Interviewer: What surface does this binder cover?

Designer: A patch made mostly of loops on a BspA family leucine-rich repeat surface protein from Vibrio. Aromatic side chains, methionines and aspartates there face two helices of a 75-residue minibinder. The structures and binding effects are all computed, so they are plausible guesses rather than measurements.

Interviewer: The target sequence, possibly a single domain, is: MKKTIIALSLMAGIANAQQFVAVINAKYTTKEPQAPQPPVHQCVGDQLTRAELDVLIANGDDVTKACVGEIEDFSFLLTGYPQFNQDISNWDMSSAKNLSNFMTQPMAQDPDFDIDISNWDVSNVENFDMFLYVNLDYPHDLSSWDTSSATTWLDFYYKGFFQAPIEHIPPKFR

The starting binder is: LKELIKEYEEMMDEQRDIIDDVVMELMAVKKEGKDDEETKQRIADLRAELMVLLKELNALMNEWEALKAMEAALS

Co-folded model of the target and the binder:
């Protein structure tokens, strides 16, 4: 069955068969050529202020698709919420300037906070103070973070107690 | 100004030492794994204490950073 179909394609002529394969490949691949990707931060609703985001988190509302792209100050956002484990990996962090104490949580669970934020755009963040300070075994690798705008990172992790690989810490902060 | 910066550094180190004690106690209580109301309350109390200590350390750090910026501007 397959061999008979292939033989018929070859009998139809080399130029036509190769054009036919190219058309089918283009139809099935749909990615050729690669245009600029649309923004990856698809969010639902209006752009939030920090105060509005605080209310949603305090209420236990679903913030996984929150529009946070205009927020600059994320300091202490999750610090009072040791049970928070919503997938915020898709948040638009491109305006963030202050991440101090963002995931500095009292050790409520083991692991405390384990959401993969390694793909966040932190290139504009200036303050990383105490980011992982009491999250001793954060399981995701942050070493690829663009920390070029960072001006302060005091106690970024808990030196002497940190149990995850040091290679997961951005090189500038080690 | 140097003396004040050094005082803040000492306060930060003292705060870190207190935090170390609370973290070690919390780790020990969680490692025991008891699931009774006395243990749950002890964990909640330690977490509340740790939260206060962490906020105080951050406040000390912010003052130290401001003093360091002032020192740099005056030199």
């Amino acid at each position: 069955m397959k061999k008979t179909i292939i033989a018929l394609s070859l009998m139809a002529g080399i130029a036509n068969a190769q054009q036919f394969v190219a058309v089918i490949n283009a139809k099935y691949t749909t990615k050729e050529p690669q245009a600029p990707q649309p923004p990856v931060h698809q969010c639902v609703g209006d752009q939030l202020t920090r105060a509005e985001l605080d209310v949603l988190i305090a209420n236990g509302d679903d913030v996984t698709k929150a529009c946070v792209g205009e927020i600059e100050d994320f300091s202490f956002l999750l610090t009072g919420y040791p049970q928070f484990n919503q997938d915020i990996s898709n948040w638009d962090m491109s305006s963030a300037k202050n991440l101090s104490n963002f995931m500095t949580q009292p050790m409520a669970q083991d692991p405390d906070f384990d959401i993969d934020i390694s793909n966040w755009d932190v290139s504009n963040v200036e303050n990383f103070d105490m980011f992982l300070y009491v999250n001793l075994d954060y399981p995701h690798d942050l070493s690829s973070w663009d920390t070029s705008s960072a001006t302060t990172w005091l106690d970024f992790y808990y030196k002497g107690f940190f149990q995850a690989p040091i290679e997961h810490i951005p090189p500038k902060f080690r | 100004l140097k003396e004040l910066i050094k005082e803040y550094e000492e306060m930060m180190d003292e705060q870190r030492d207190i935090i170390d004690d609370v973290v070690m106690e919390l780790m020990a209580v969680k490692k025991e794994g008891k699931d009774d109301e006395e243990t749950k309350q002890r964990i909640a109390d330690l977490r509340a204490e740790l939260m206060v200590l962490l906020k105080e350390l951050n406040a000390l750090m912010n003052e130290w950073e401001a003093l360091k910026a002032m020192e740099a501007a005056l030199s």

I'm tempted to drop the replacement L54->K from the panel. Would I miss a better binder?

Designer: Not on this baseline, where predicted binding declines sharply. L54, on the binder's second helix, rests against target T104, M130, Y133 and V134. With lysine, no reliable pose emerges, perhaps because a charge is hard to accommodate there. The start remains the baseline.

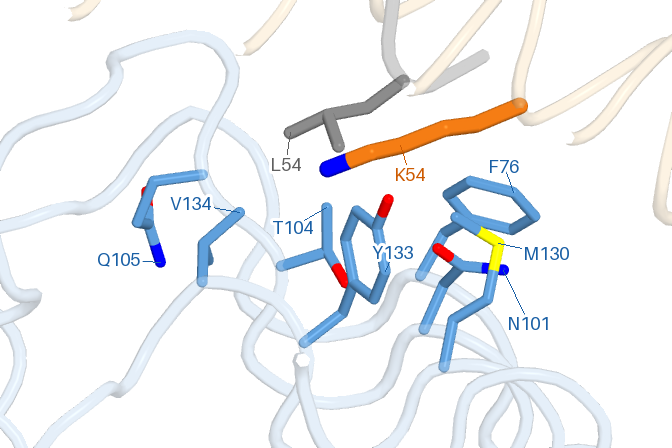
L54->K, with the old side chain gray, the new one orange, and target residues including M130, Y133 and V134 blue. Dashes in these pictures mark polar contacts in a single prediction; the description keeps to bonds found in a majority of the models.

Interviewer: Does E65->K improve binding?

Designer: Yes, the predicted gain is large. On the second helix, glutamate hydrogen-bonds to target T152 but sits near the like charge of target D129. Lysine gives up that hydrogen bond, still touches target T152 and L154, and forms a salt bridge with D129. Turning repulsion into attraction probably explains the gain. This becomes the baseline.

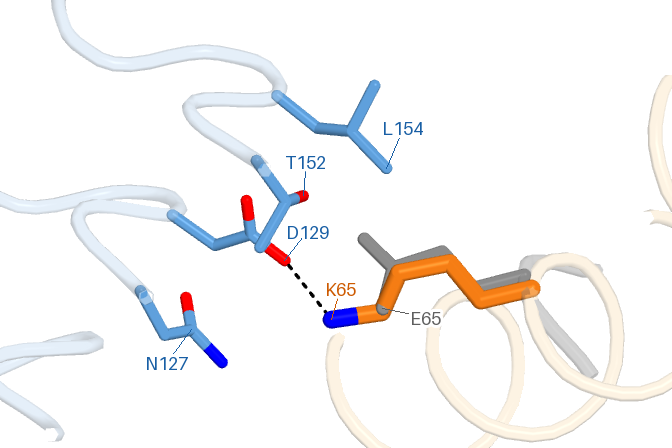
E65->K beside target D129, T152 and L154.

Interviewer: Is the interaction likely to be reinforced by M51->I?

Designer: No, it is predicted to stay about the same. This second-helix methionine touches target T79 and G80, while isoleucine reaches only T79, suggesting that the glycine contact matters little. The baseline keeps M51.

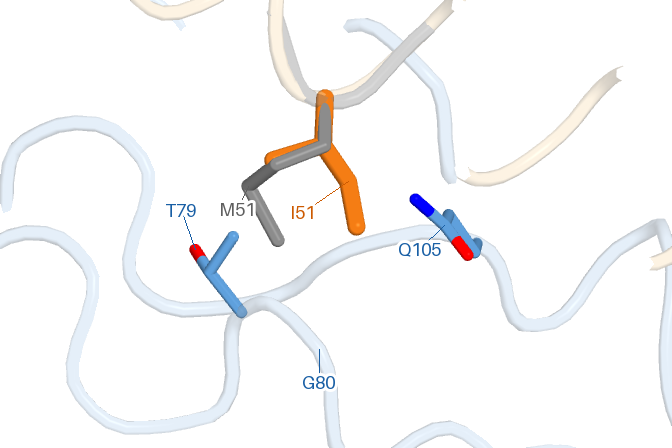
M51->I near target T79 and G80, with the old binder overlaid on the new pose.

Interviewer: Would dropping K65->Y mean missing a better binder?

Designer: No, modelled binding falls steeply. Tyrosine hydrogen-bonds to target D129 and T152, and the binder gains contacts elsewhere with target P106 and M107 while its M61 loses target D155. The additions apparently cannot make up for the lost salt bridge, so K65 stays.

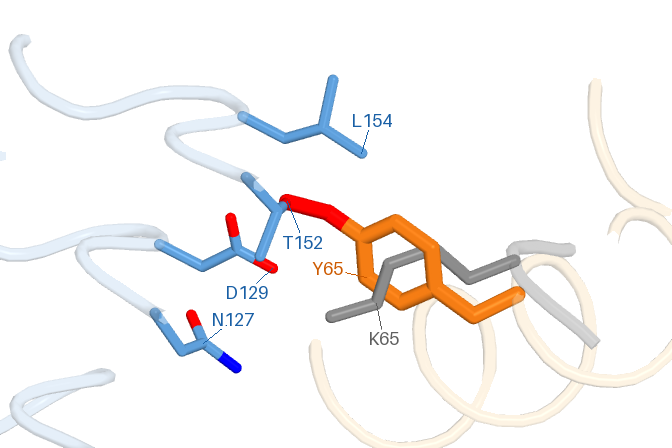
K65->Y beside target D129, T152 and L154.

Interviewer: Does M61->W improve binding?

Designer: No, the prediction is far worse. Methionine on the second helix fits against target M130, L154 and D155. The tryptophan variant cannot be placed with confidence, possibly because its rigid ring is too bulky for that space.

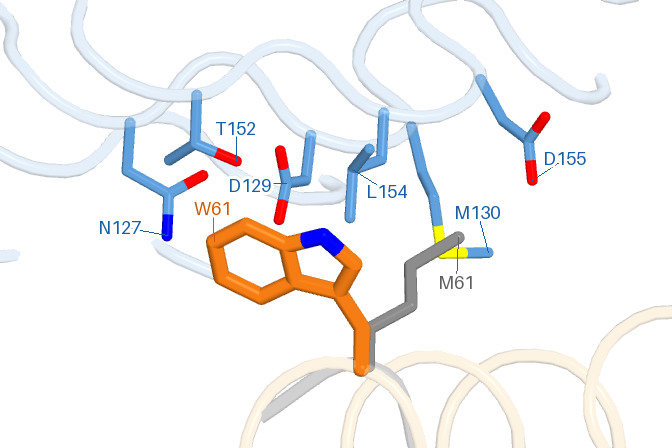
M61->W overlaid on the earlier pose, near target M130, L154 and D155.

Interviewer: Is D20->R likely to reinforce the interaction?

Designer: No, expected binding is roughly unchanged. D20, on the first helix, touches and hydrogen-bonds to target Y158. Arginine loses that bond but lies against target Y158 and F161, while binder R16 gains a backbone hydrogen bond with Y158. These changes may cancel out. D20 stays.

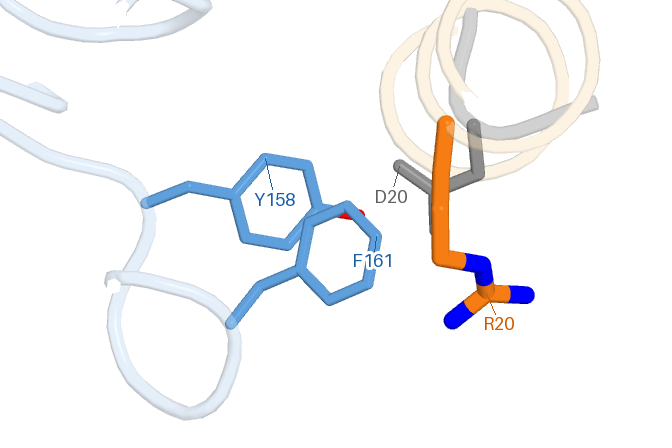
D20->R near target Y158 and F161, with the old binder overlaid on the new pose.

Interviewer: Would I lose anything by leaving out R47->V?

Designer: No, predicted binding declines. Arginine on the second helix reaches target P82 and M107. Valine instead meets target P106, as binder M51 now does too. The longer reach seems more useful here.

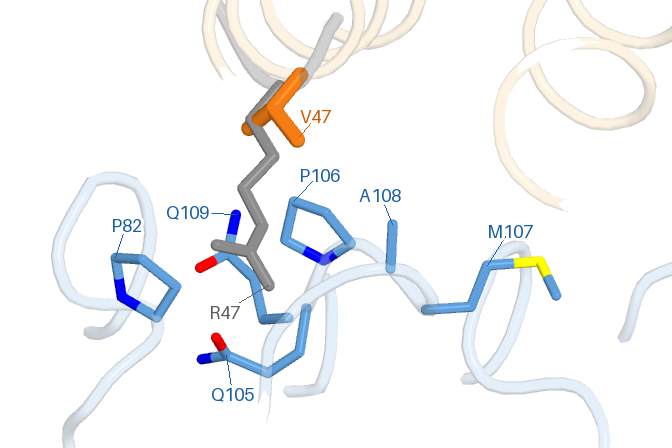
R47->V among target P82, P106 and M107.

Interviewer: This round applies L54->K to the baseline carrying K65. Does it improve binding?

Designer: Yes, it is predicted to bind better. Lysine keeps leucine's contacts with target M130 and V134, presumably through its hydrocarbon stem, but loses target Y133. Binder V23 gains target V134, and binder M24 loses target F161. These contacts don't readily explain the improvement. Only binder position 65 differs from the first round, so the replacement's effect appears to depend on its background. The baseline now carries K54 and K65.

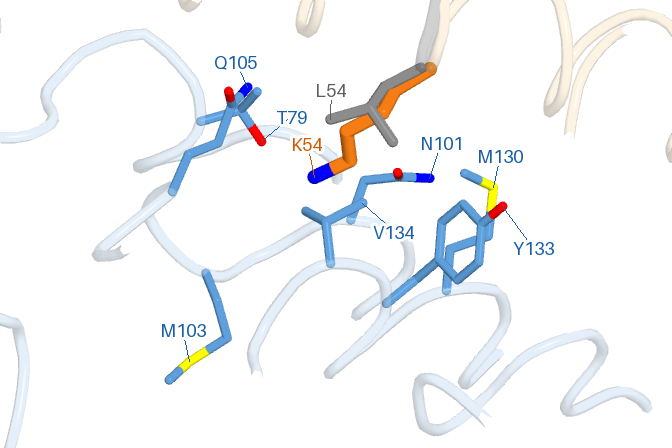
L54->K near target N101, M130, Y133 and V134.

Interviewer: Is the interaction likely to be strengthened by I19->V?

Designer: No, it is predicted to be badly undermined. I19, on the first helix, leans on target Y133. Valine is just one carbon smaller, yet yields no dependable pose, suggesting that reaching this ring matters.

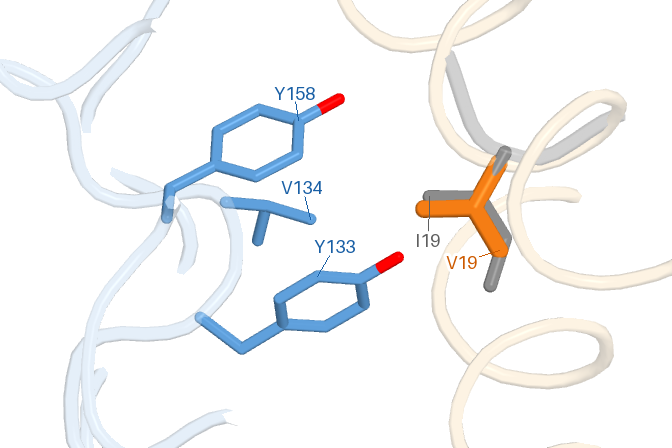
I19->V overlaid on the earlier pose, near target Y133, V134 and Y158.

Interviewer: Suppose I drop D20->E. Am I missing a better binder?

Designer: No, computed binding is much poorer. In this baseline, aspartate hydrogen-bonds to target Y158 and touches both it and target F161. Glutamate keeps the charge, but the complex becomes uncertain. Its extra length may put that charge in the wrong place beside the rings.

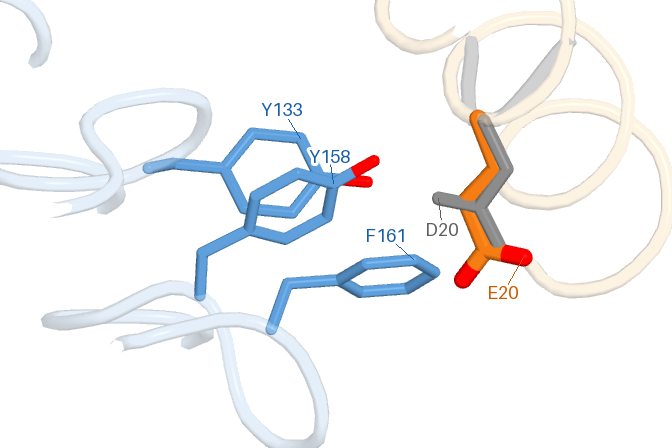
D20->E overlaid on the earlier pose, near target Y158 and F161.

Interviewer: Does K65->L help binding?

Designer: No, it makes predicted binding far worse, with no trustworthy pose. Lysine pairs with target D129 and touches target L154. Leucine could supply a nonpolar contact but no salt bridge. Together with glutamate and tyrosine, it points to a need for positive charge here.

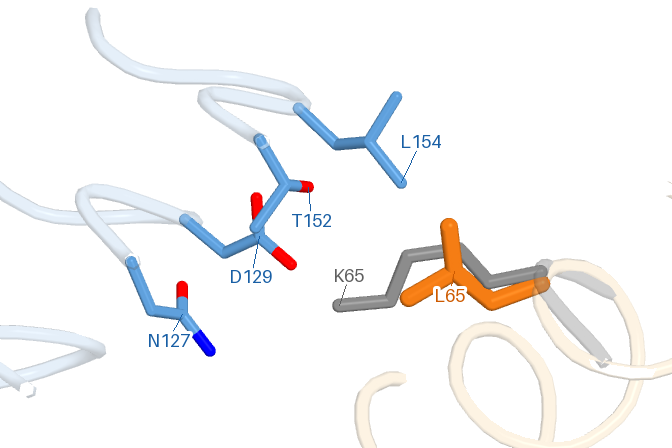
K65->L overlaid on the earlier pose, near target D129 and L154.

Interviewer: Is K30->T likely to reinforce the interaction?

Designer: No, a large loss is predicted. K30, on the first helix, lies against target M107. The threonine variant has no convincing placement. Its short, branched side chain may fail to reach, and it generally suits helices less well.

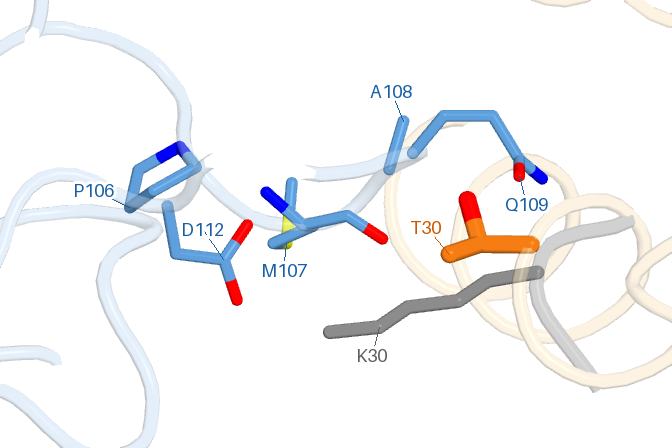
K30->T overlaid on the earlier pose, near target M107, Q109 and D112.

Interviewer: Would skipping D20->M cost me a better binder?

Designer: No, modelled binding weakens. Methionine still touches target Y158 and F161 but loses the hydrogen bond. Binder R16 and K54 gain packing against target D155 and N101, respectively, while binder V23, M27 and L57 lose target Y158, L136 and Y133. Unlike arginine, methionine brings no substitute hydrogen bond to Y158, which may explain the difference.

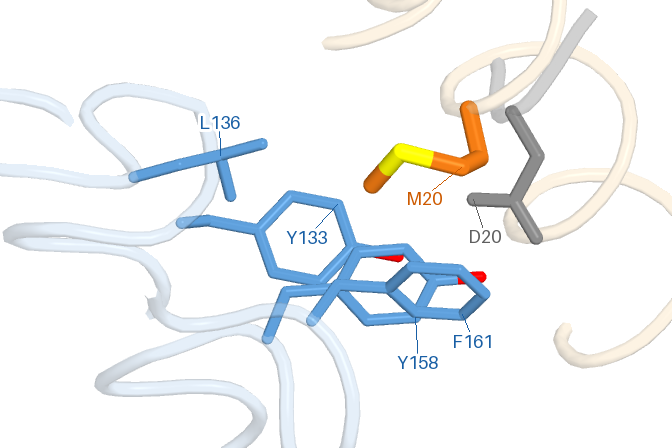
D20->M among target Y133, L136, Y158 and F161.

Interviewer: Does K30->R improve binding?

Designer: No, expected binding is far worse. Lysine touches target M107, whereas arginine leaves no reliable pose to inspect. Positive charge alone seems insufficient, and lysine's slender shape may be what fits.

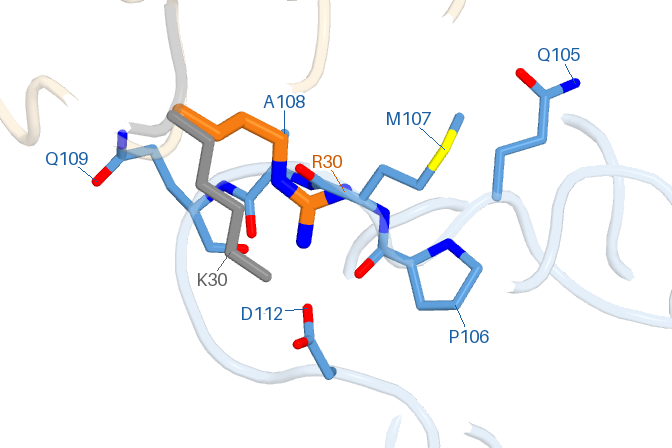
K30->R overlaid on the earlier pose, near target M107, Q109 and D112.

Interviewer: Is the interaction likely to be reinforced by R47->Q?

Designer: No, it is predicted to weaken greatly. Arginine contacts target P82 in this baseline, and with glutamine the binder's placement is unresolved. As with valine, lost length or charge could be responsible.

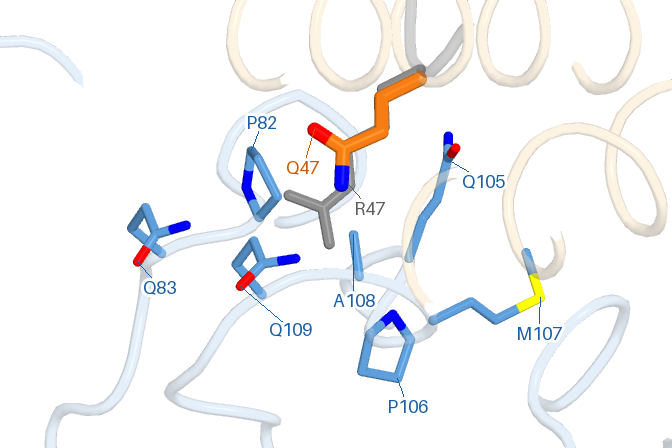
R47->Q overlaid on the earlier pose, near target P82, Q83 and M107.

Interviewer: I'm tempted to drop L50->Y. Would that mean missing a better binder?

Designer: No, predicted binding drops sharply. L50, on the second helix, sits against target Q105 and V134. Tyrosine gives no credible complex, perhaps because its ring and hydroxyl crowd that spot.

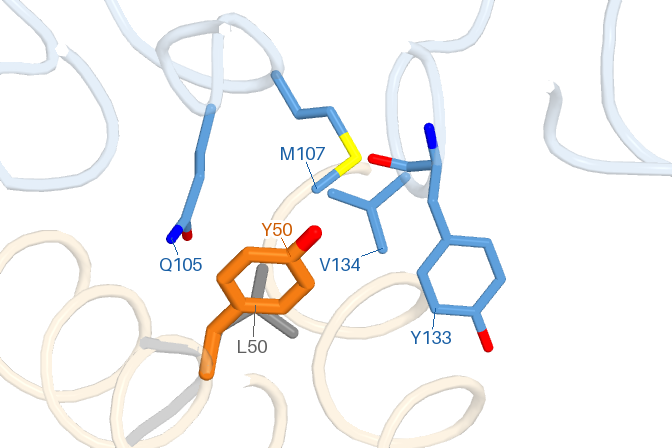
L50->Y overlaid on the earlier pose, near target Q105 and V134.

Interviewer: Which design ranks best overall?

Designer: The one carrying L54->K/E65->K, which has a confidently modelled interface and is predicted to bind far better than the start.

Its sequence is: LKELIKEYEEMMDEQRDIIDDVVMELMAVKKEGKDDEETKQRIADLRAELMVLKKELNALMNEWKALKAMEAALS

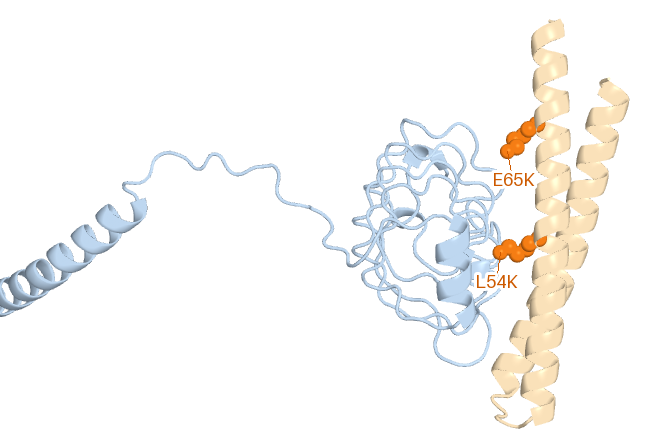
The whole complex, with the target pale blue, the binder pale orange and the L54->K/E65->K side chains as orange spheres.

Interviewer: What does this target want from a binder?

Designer: Most clearly, the predictions favor lysine at binder position 65, opposite target D129. With that present, they also favor lysine at 54. Elsewhere on the second helix, they prefer nonpolar side chains of moderate size, L50 against target V134 and M61 against target M130 and L154, plus the long R47 against target P82. Binder position 51 accepts methionine or isoleucine.

On the first helix, they favor I19 against target Y133, K30 against target M107, and a hydrogen bond to target Y158, with aspartate or arginine at binder position 20 faring similarly where compared. In the binder, they argue against negative or neutral residues at 65, large aromatics at 50 and 61, shorter side chains at 19, 30 and 47, and methionine at 20. Even replacements that preserve charge, D20->E and K30->R, are strongly disfavored.